Side-chain replacements in a minibinder against Arabidopsis glutaredoxin-C13

The target was glutaredoxin-C13 from Arabidopsis thaliana.

Target sequence: MDKVMRMSSEKGVVIFTKSSCCLCYAVQILFRDLRVQPTIHEIDNDPDCREIEKALLRLGCSTAVPAVFVGGKLVGSTNEVMSLHLSGSLVPLIKPYQSILY

Starting binder sequence: SPFEEAMREFEEVIEDYVREKREREPEADAEEIRRKYRIFFRMIADLALKGPEAHLEEQIEMLPEYGFSPEQVERVRRIAYRLRNQ

Backbone model:
Amino acid sequence: MDKVMRMSSEKGVVIFTKSSCCLCYAVQILFRDLRVQPTIHEIDNDPDCREIEKALLRLGCSTAVPAVFVGGKLVGSTNEVMSLHLSGSLVPLIKPYQSILY
Amino acid sequence: SPFEEAMREFEEVIEDYVREKREREPEADAEEIRRKYRIFFRMIADLALKGPEAHLEEQIEMLPEYGFSPEQVERVRRIAYRLRNQ
Repeated sequence: MDKVMRMSSEKGVVIFTKSSCCLCYAVQILFRDLRVQPTIHEIDNDPDCREIEKALLRLGCSTAVPAVFVGGKLVGSTNEVMSLHLSGSLVPLIKPYQSILY
Repeated sequence: SPFEEAMREFEEVIEDYVREKREREPEADAEEIRRKYRIFFRMIADLALKGPEAHLEEQIEMLPEYGFSPEQVERVRRIAYRLRNQ
């Protein structure tokens, strides 16, 4: 739990991923298209992978990956992120972290 | 490629949706709408190729909430499953 809280509290958009996860890739592309460079934590290379997964599920993520945090707060997994995107609520949430020079 | 062809067909669905949306809301930002759904349909294509069917269906079923007609949703489903079953 403490490791996930530290990793997720990094500034901006933080995404926990696995290397073969197609939904993780799609979510990363979404943020890059929205002019945000997310911090990626690829957990399948971490010796604590199982504990990180358990912690993410305890925090309320519907799947362990992708898990998206904005400004240290859990947004959710793919369904939650895409719902915010399609409703137009995602951009206001990430605006403080967008690149102005795009 | 089959992926590129699917994306072209998705663009046709987007243009149909944009036309209908702008008939009712002439002030709608067509480029913002195109960008929004292009991103979404890229995810649909990726799920069709590599993802579980349940995830693919979950994402397709979001579309009616945002004003896609049943016919447009079925067009999306047909494109996705053609890509999946290649």

All structures and binding outcomes described here were predicted by computation, and none was measured in an experiment.

1. The first mutant carried K36R in helix 2 of the binder. K36 had packed against target H85 and L86 and hydrogen-bonded to both through backbone atoms. The prediction was that K36R strengthened binding, and the mutant became the baseline. R36 made the same contacts, which left the gain unexplained, although its broad guanidinium group may have suited the exposed backbone at this helix end.

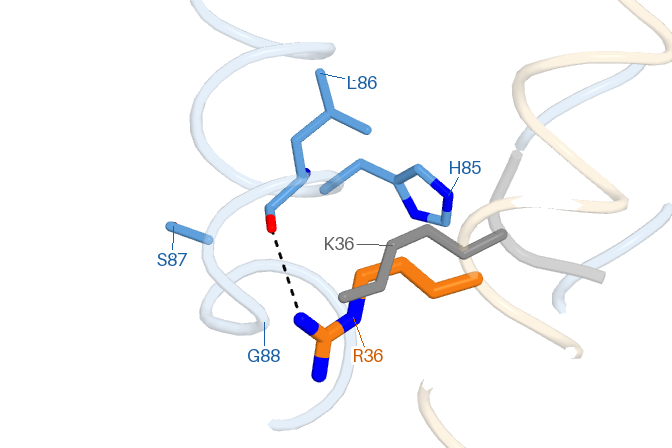
K36R beside target H85, L86, S87 and G88, with the old side chain gray, the new one orange and target residues blue. Dashes in these pictures mark polar contacts in a single prediction; the discussion ignores those that don't recur across predictions.

2. E58Y, in helix 3, replaced a glutamate that had hydrogen-bonded to and rested against target N79. With E58Y installed, the design was predicted to be a far inferior binder, and the baseline stood. No reliable pose emerged. A bulky ring was probably a poor substitute for a carboxylate beside the asparagine amide.

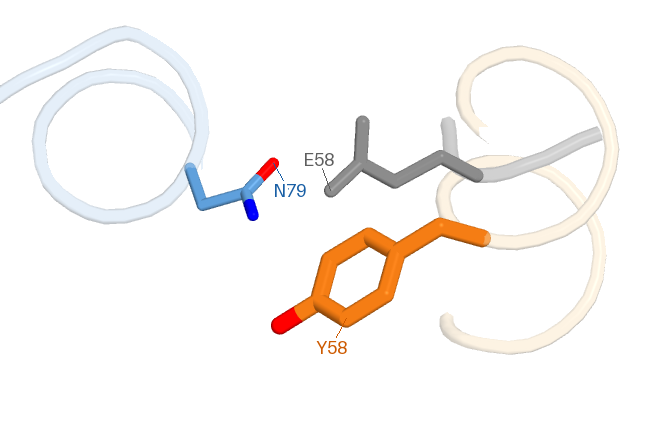
E58Y with target N79.

3. Y66A removed a helix 3 ring that had packed against target L86 and S87 and hydrogen-bonded to the side chain and backbone of target S83. The modelled interface after Y66A was plausibly about as stable as before, and the replacement was not retained. A66 had no persistent target contact, but binder R36 reached target G88 and binder Y37 hydrogen-bonded to the target L86 backbone, perhaps compensating.

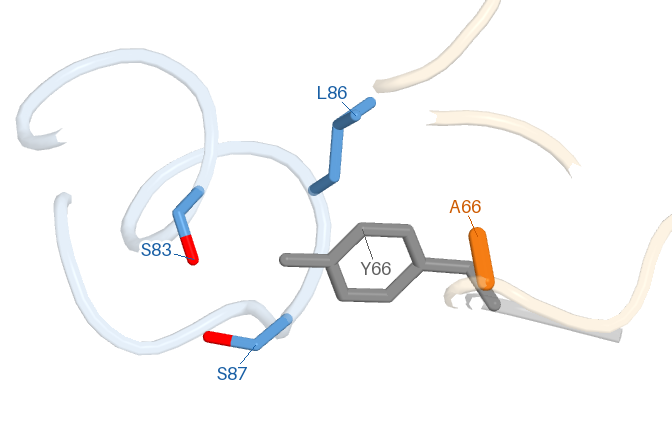
Y66A with target S83, L86 and S87.

4. M43Y replaced a helix 2 methionine that had lain against target A26 and M82. Following M43Y, the complex was computed to be less stable, so methionine stayed. Y43 kept those partners and added target T78, but binder E58 no longer packed against target N79, and binder Y66 lost its hydrogen bonds to target S83. The new hydroxyl may have been poorly accommodated in this largely nonpolar site.

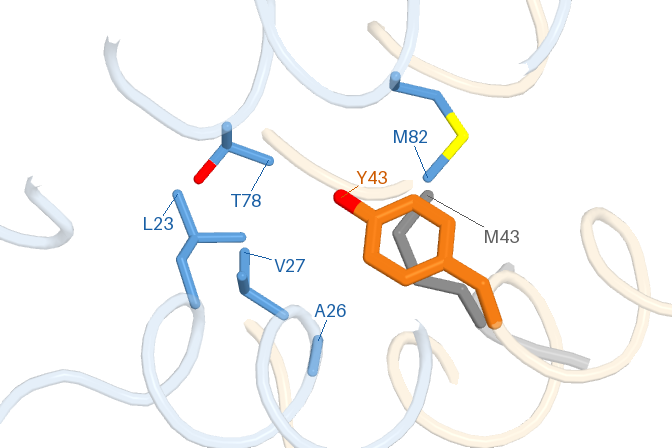
M43Y with target L23, A26, V27, T78 and M82.

5. F40K placed a lysine in helix 2 where phenylalanine had packed against target M82 and L86. The calculations indicated that F40K greatly strengthened binding, and it entered the baseline. K40 touched the same residues, while binder M43 gained target T78 and binder L47 gained target C22. Binder M62 lost target L86, and binder Y66 lost its hydrogen bonds to target S83. The flexible lysine possibly let helix 2 settle more favorably while its charge reached solvent.

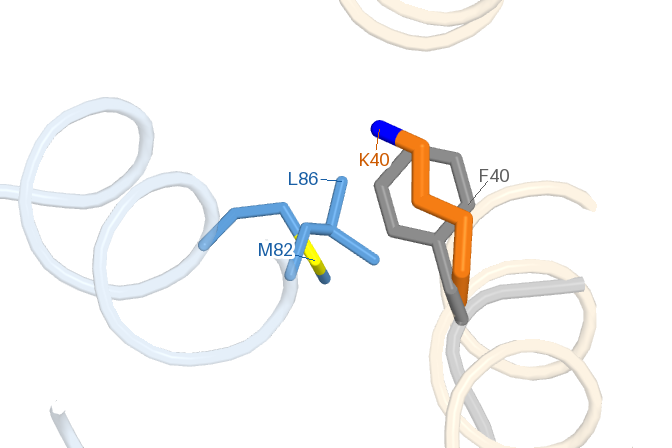
F40K with target M82 and L86.

6. I39T altered a helix 2 isoleucine that had contacted target L30, D33, L34 and H85. With I39T installed, the design was expected to bind far more weakly, and the mutant was set aside. T39 touched only target L30, and binder R36 lost its hydrogen bond to the target L86 backbone. A polar hydroxyl was probably costly beside the leucines of this patch.

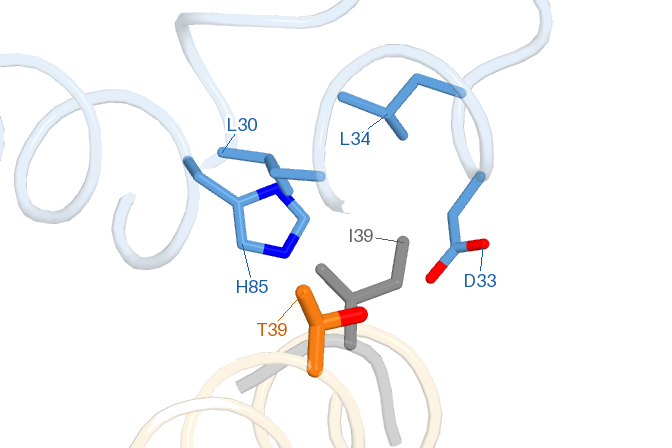
I39T with target L30, D33, L34 and H85.

7. This mutant combined I39A, K40E and M43F in helix 2. I39 had contacted target L30, D33, L34 and H85; K40 had touched target M82 and L86; and M43 had packed against target A26, V27, T78 and M82. The predicted interface after these replacements was much less stable, and the baseline was unchanged. The binder could not be placed with confidence. Lost nonpolar surface at position 39 or charge reversal at 40 could have contributed, but no replacement could be blamed individually.

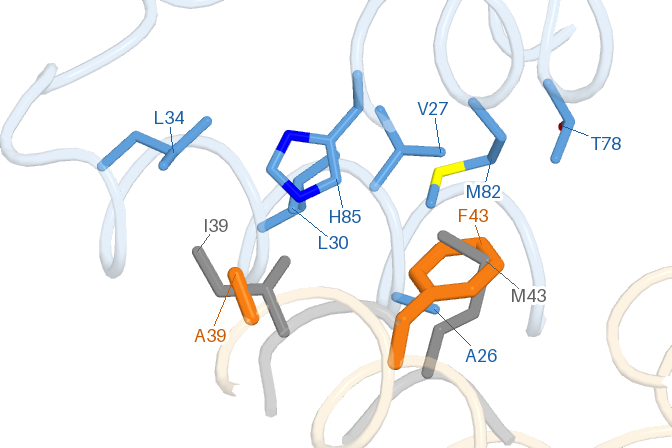
M43F and I39A with target A26, V27, L30, L34, T78, M82 and H85.

8. R36K, M43I and Y66V were introduced together. R36 had engaged target H85 and L86, M43 had contacted target A26, V27, T78 and M82, and Y66 had rested on target L86. Following these replacements, the modelled complex was far less stable, and none was kept. K36 preserved the arginine's contacts, but I43 touched only target L30 and V66 merely grazed target L86. Binder R42 gained a salt bridge to target D33, and binder M62 regained target L86. Poorer packing at position 43 and reversal of the first mutant's replacement were both possible causes.

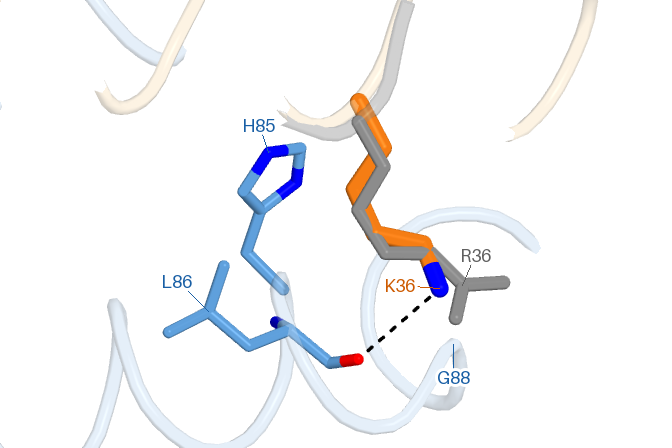
R36K with target H85, L86 and G88.

9. Y66F removed the hydroxyl from a helix 3 tyrosine that, in this baseline, had packed only against target L86. The prediction was that Y66F weakened binding, and tyrosine was retained. F66 contacted target S83, L86 and S87, and binder R36 reached target G88. These contacts did not explain the decline, particularly since the tyrosine's hydrogen bonds to the target had already gone.

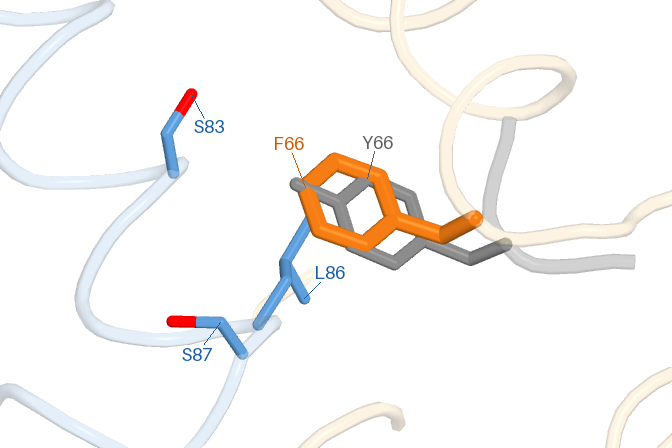
Y66F with target S83, L86 and S87.

10. Q59M replaced a helix 3 glutamine that had hydrogen-bonded to target N79. With Q59M installed, the design was predicted to be a much poorer binder, and the baseline held. Its position on the target was uncertain. Methionine is similar in length but lacks the amide, suggesting that target N79 needed a polar partner here, as at binder position 58.

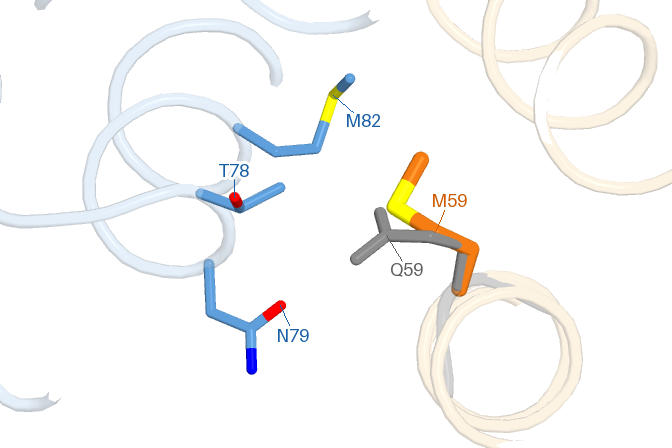
Q59M, laid onto the earlier design's pose, with target T78, N79 and M82.

11. K50F, in helix 2, replaced a lysine that had only brushed target C22. The computed interface after K50F was much less stable, and lysine remained. F50 likewise made only glancing contact with target C22, and binder L47 lost its packing on that cysteine. The ring apparently stayed exposed at the edge of the interface, where a charged side chain would be better solvated.

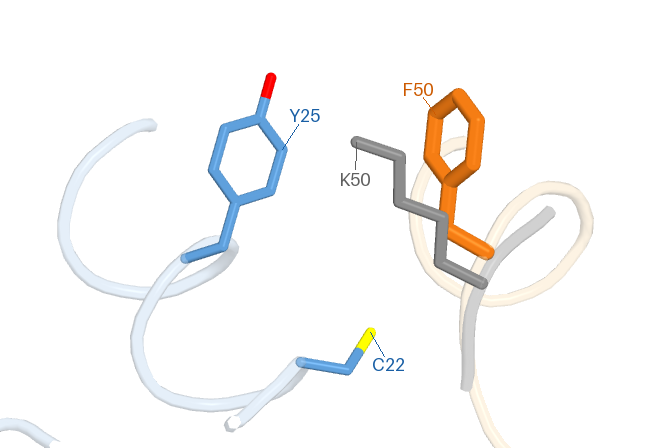
K50F with target C22 and Y25.

12. P52I changed a proline in the loop between binder helices 2 and 3 that had scarcely touched target C22. Following P52I, the complex was predicted to be far less stable, and the replacement was dropped. I52 packed against target C22, while binder R42 lost target I29. The proline's restricted backbone may have mattered more, by holding the turn, than the added contact.

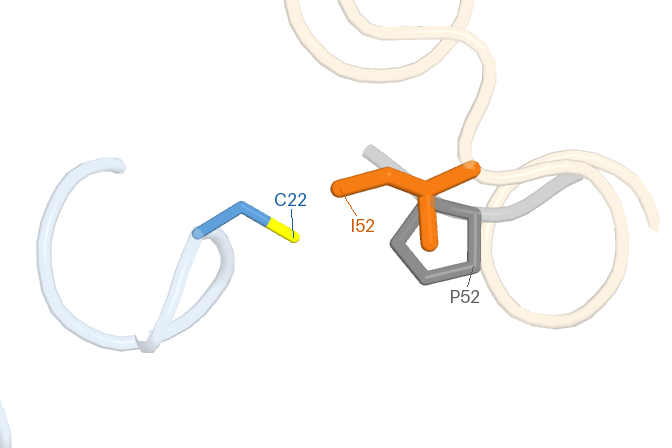
P52I with target C22.

13. H55E replaced a helix 3 histidine that had packed against target L23. The calculations suggested that H55E weakened binding, so the baseline stood. E55 still touched target L23, which binder M43 now also reached, and binder M62 gained target N79. However, binder I39 lost target L34 and H85, and binder R42 lost target I29. A carboxylate probably suited the leucine less well and may have shifted the binder.

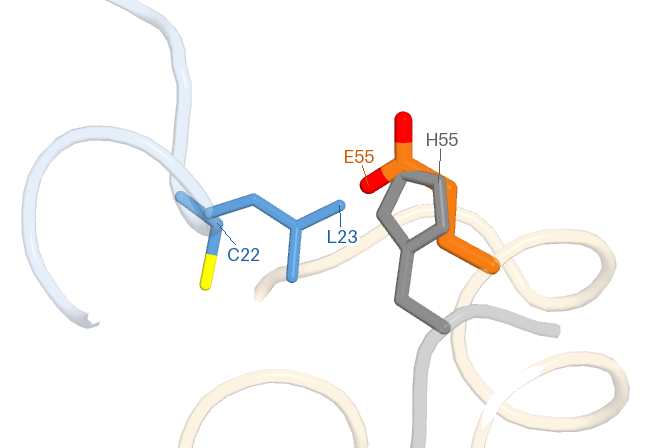
H55E with target C22 and L23.

14. This mutant combined M43F and D46I in helix 2 with E65D in helix 3. M43 had contacted target A26, V27, T78 and M82, D46 had touched target Y25, and E65 had lacked a consistent target partner. With all three installed, the design was predicted to be a superior binder and became the baseline. F43 kept the methionine's partners and added target L23 and L30, I46 packed against target Y25, A26 and I29, and D65 remained unengaged. Binder R42 exchanged packing on target I29 for a salt bridge to target D33, binder K50 gained target Y25, and binder L47 lost target C22. Fuller nonpolar coverage of this target helix was a likely reason, although the individual contributions were not separated.

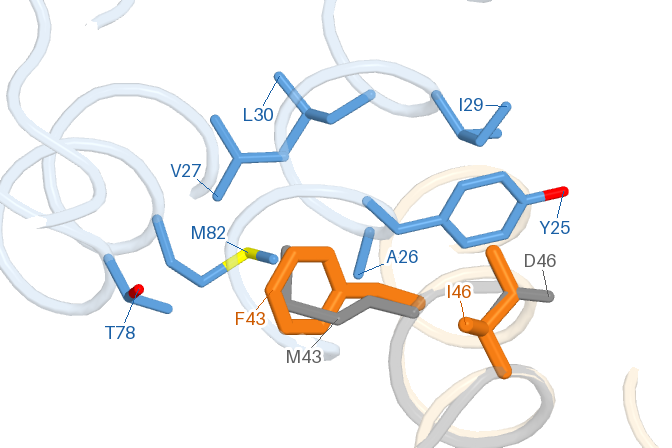
M43F and D46I with target Y25, A26, V27, I29, L30, T78 and M82.

15. G51F added a ring at a binder loop glycine that had lain in marginal contact with target C22. The modelled interface after G51F was plausibly less stable, and glycine was kept. F51 packed against target C22 and A26, and binder M62 gained target S83, but binder I39 lost target L30 and binder F43 lost target L23. The ring may have strained the turn or displaced helix 2.

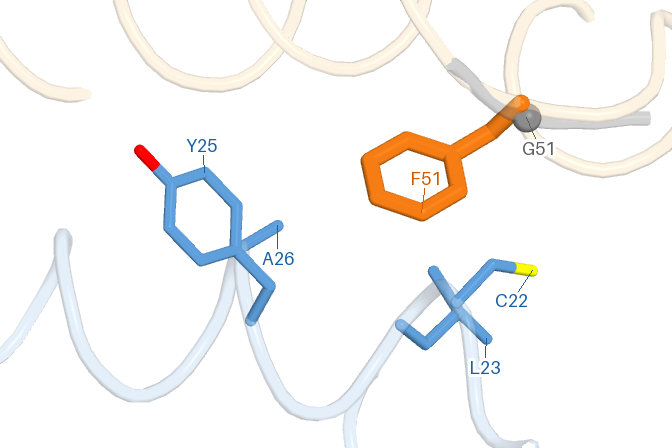
G51F with target C22, L23, Y25 and A26.

16. R36Y, I39Y and R42K were made together in helix 2. R36 had packed against and hydrogen-bonded to target H85 and L86, I39 had contacted target L30, D33, L34 and H85, and R42 had formed a salt bridge with target D33. Following these replacements, the complex was expected to be far less stable, and the baseline was retained. No dependable binding arrangement was found. The tyrosines may have crowded target H85, but their effects could not be distinguished from that of R42K.

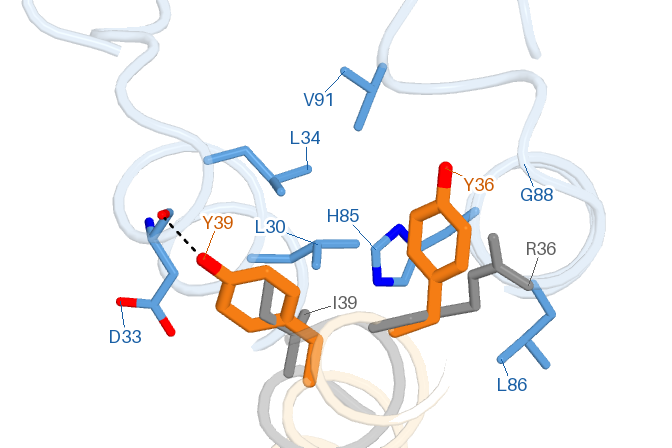
I39Y and R36Y with target L30, D33, L34, H85, L86, G88 and V91.

17. I39V shortened the helix 2 isoleucine that had packed against target L30, D33, L34 and H85. The prediction was that I39V left binding essentially unchanged, and isoleucine stayed. V39 kept only target L30 and H85. Since valine resembles threonine in shape, the contrast with mutant 6 suggested that polarity mattered more than a small loss of size, although the baselines differed.

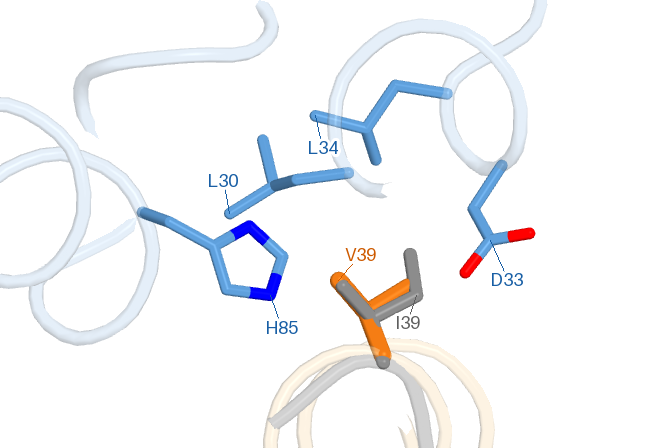
I39V with target L30, D33, L34 and H85.

The best design overall was mutant 14, which carried K36R, F40K, M43F, D46I and E65D. Its interface was modelled with confidence, and it was predicted to bind far better than the starting design.

Final binder sequence: SPFEEAMREFEEVIEDYVREKREREPEADAEEIRRRYRIKFRFIAILALKGPEAHLEEQIEMLPDYGFSPEQVERVRRIAYRLRNQ

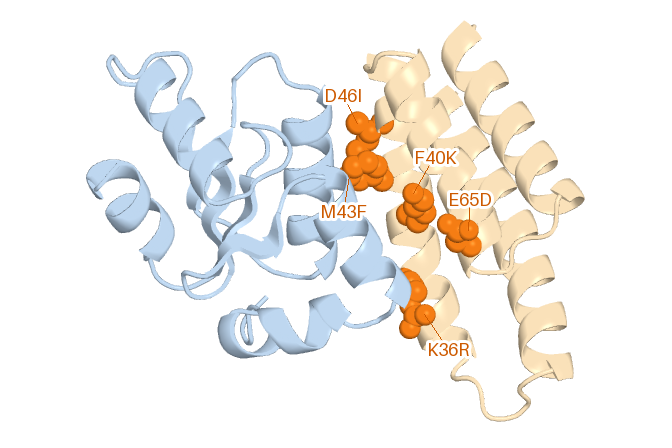
The whole final complex, with the target pale blue, the binder pale orange and side chains differing from the start as orange spheres.

The predictions favored a nonpolar core on binder helix 2, covering the target surface from L23 to L34 together with T78 and M82. This core comprised a branched aliphatic residue at 39 (isoleucine or valine), phenylalanine at 43, isoleucine at 46 and leucine at 47, with the choices at 43 and 46 supported only in combination. Long basic side chains bordered it: binder R36 met target H85 and L86, binder K40 lay over target M82 and L86, and binder R42 paired with target D33. On helix 3, the predictions favored hydrogen-bonding side chains at 58 and 59 for target N79, and histidine over glutamate at 55 against target L23. Binder position 66 tolerated alanine in an early baseline, although phenylalanine later fared worse than tyrosine.

The predictions disfavored hydroxyl groups at binder positions 39 and 43, loss of the glutamate or glutamine facing target N79, and bulky nonpolar replacements at binder positions 50 to 52, even when these added contact with target C22.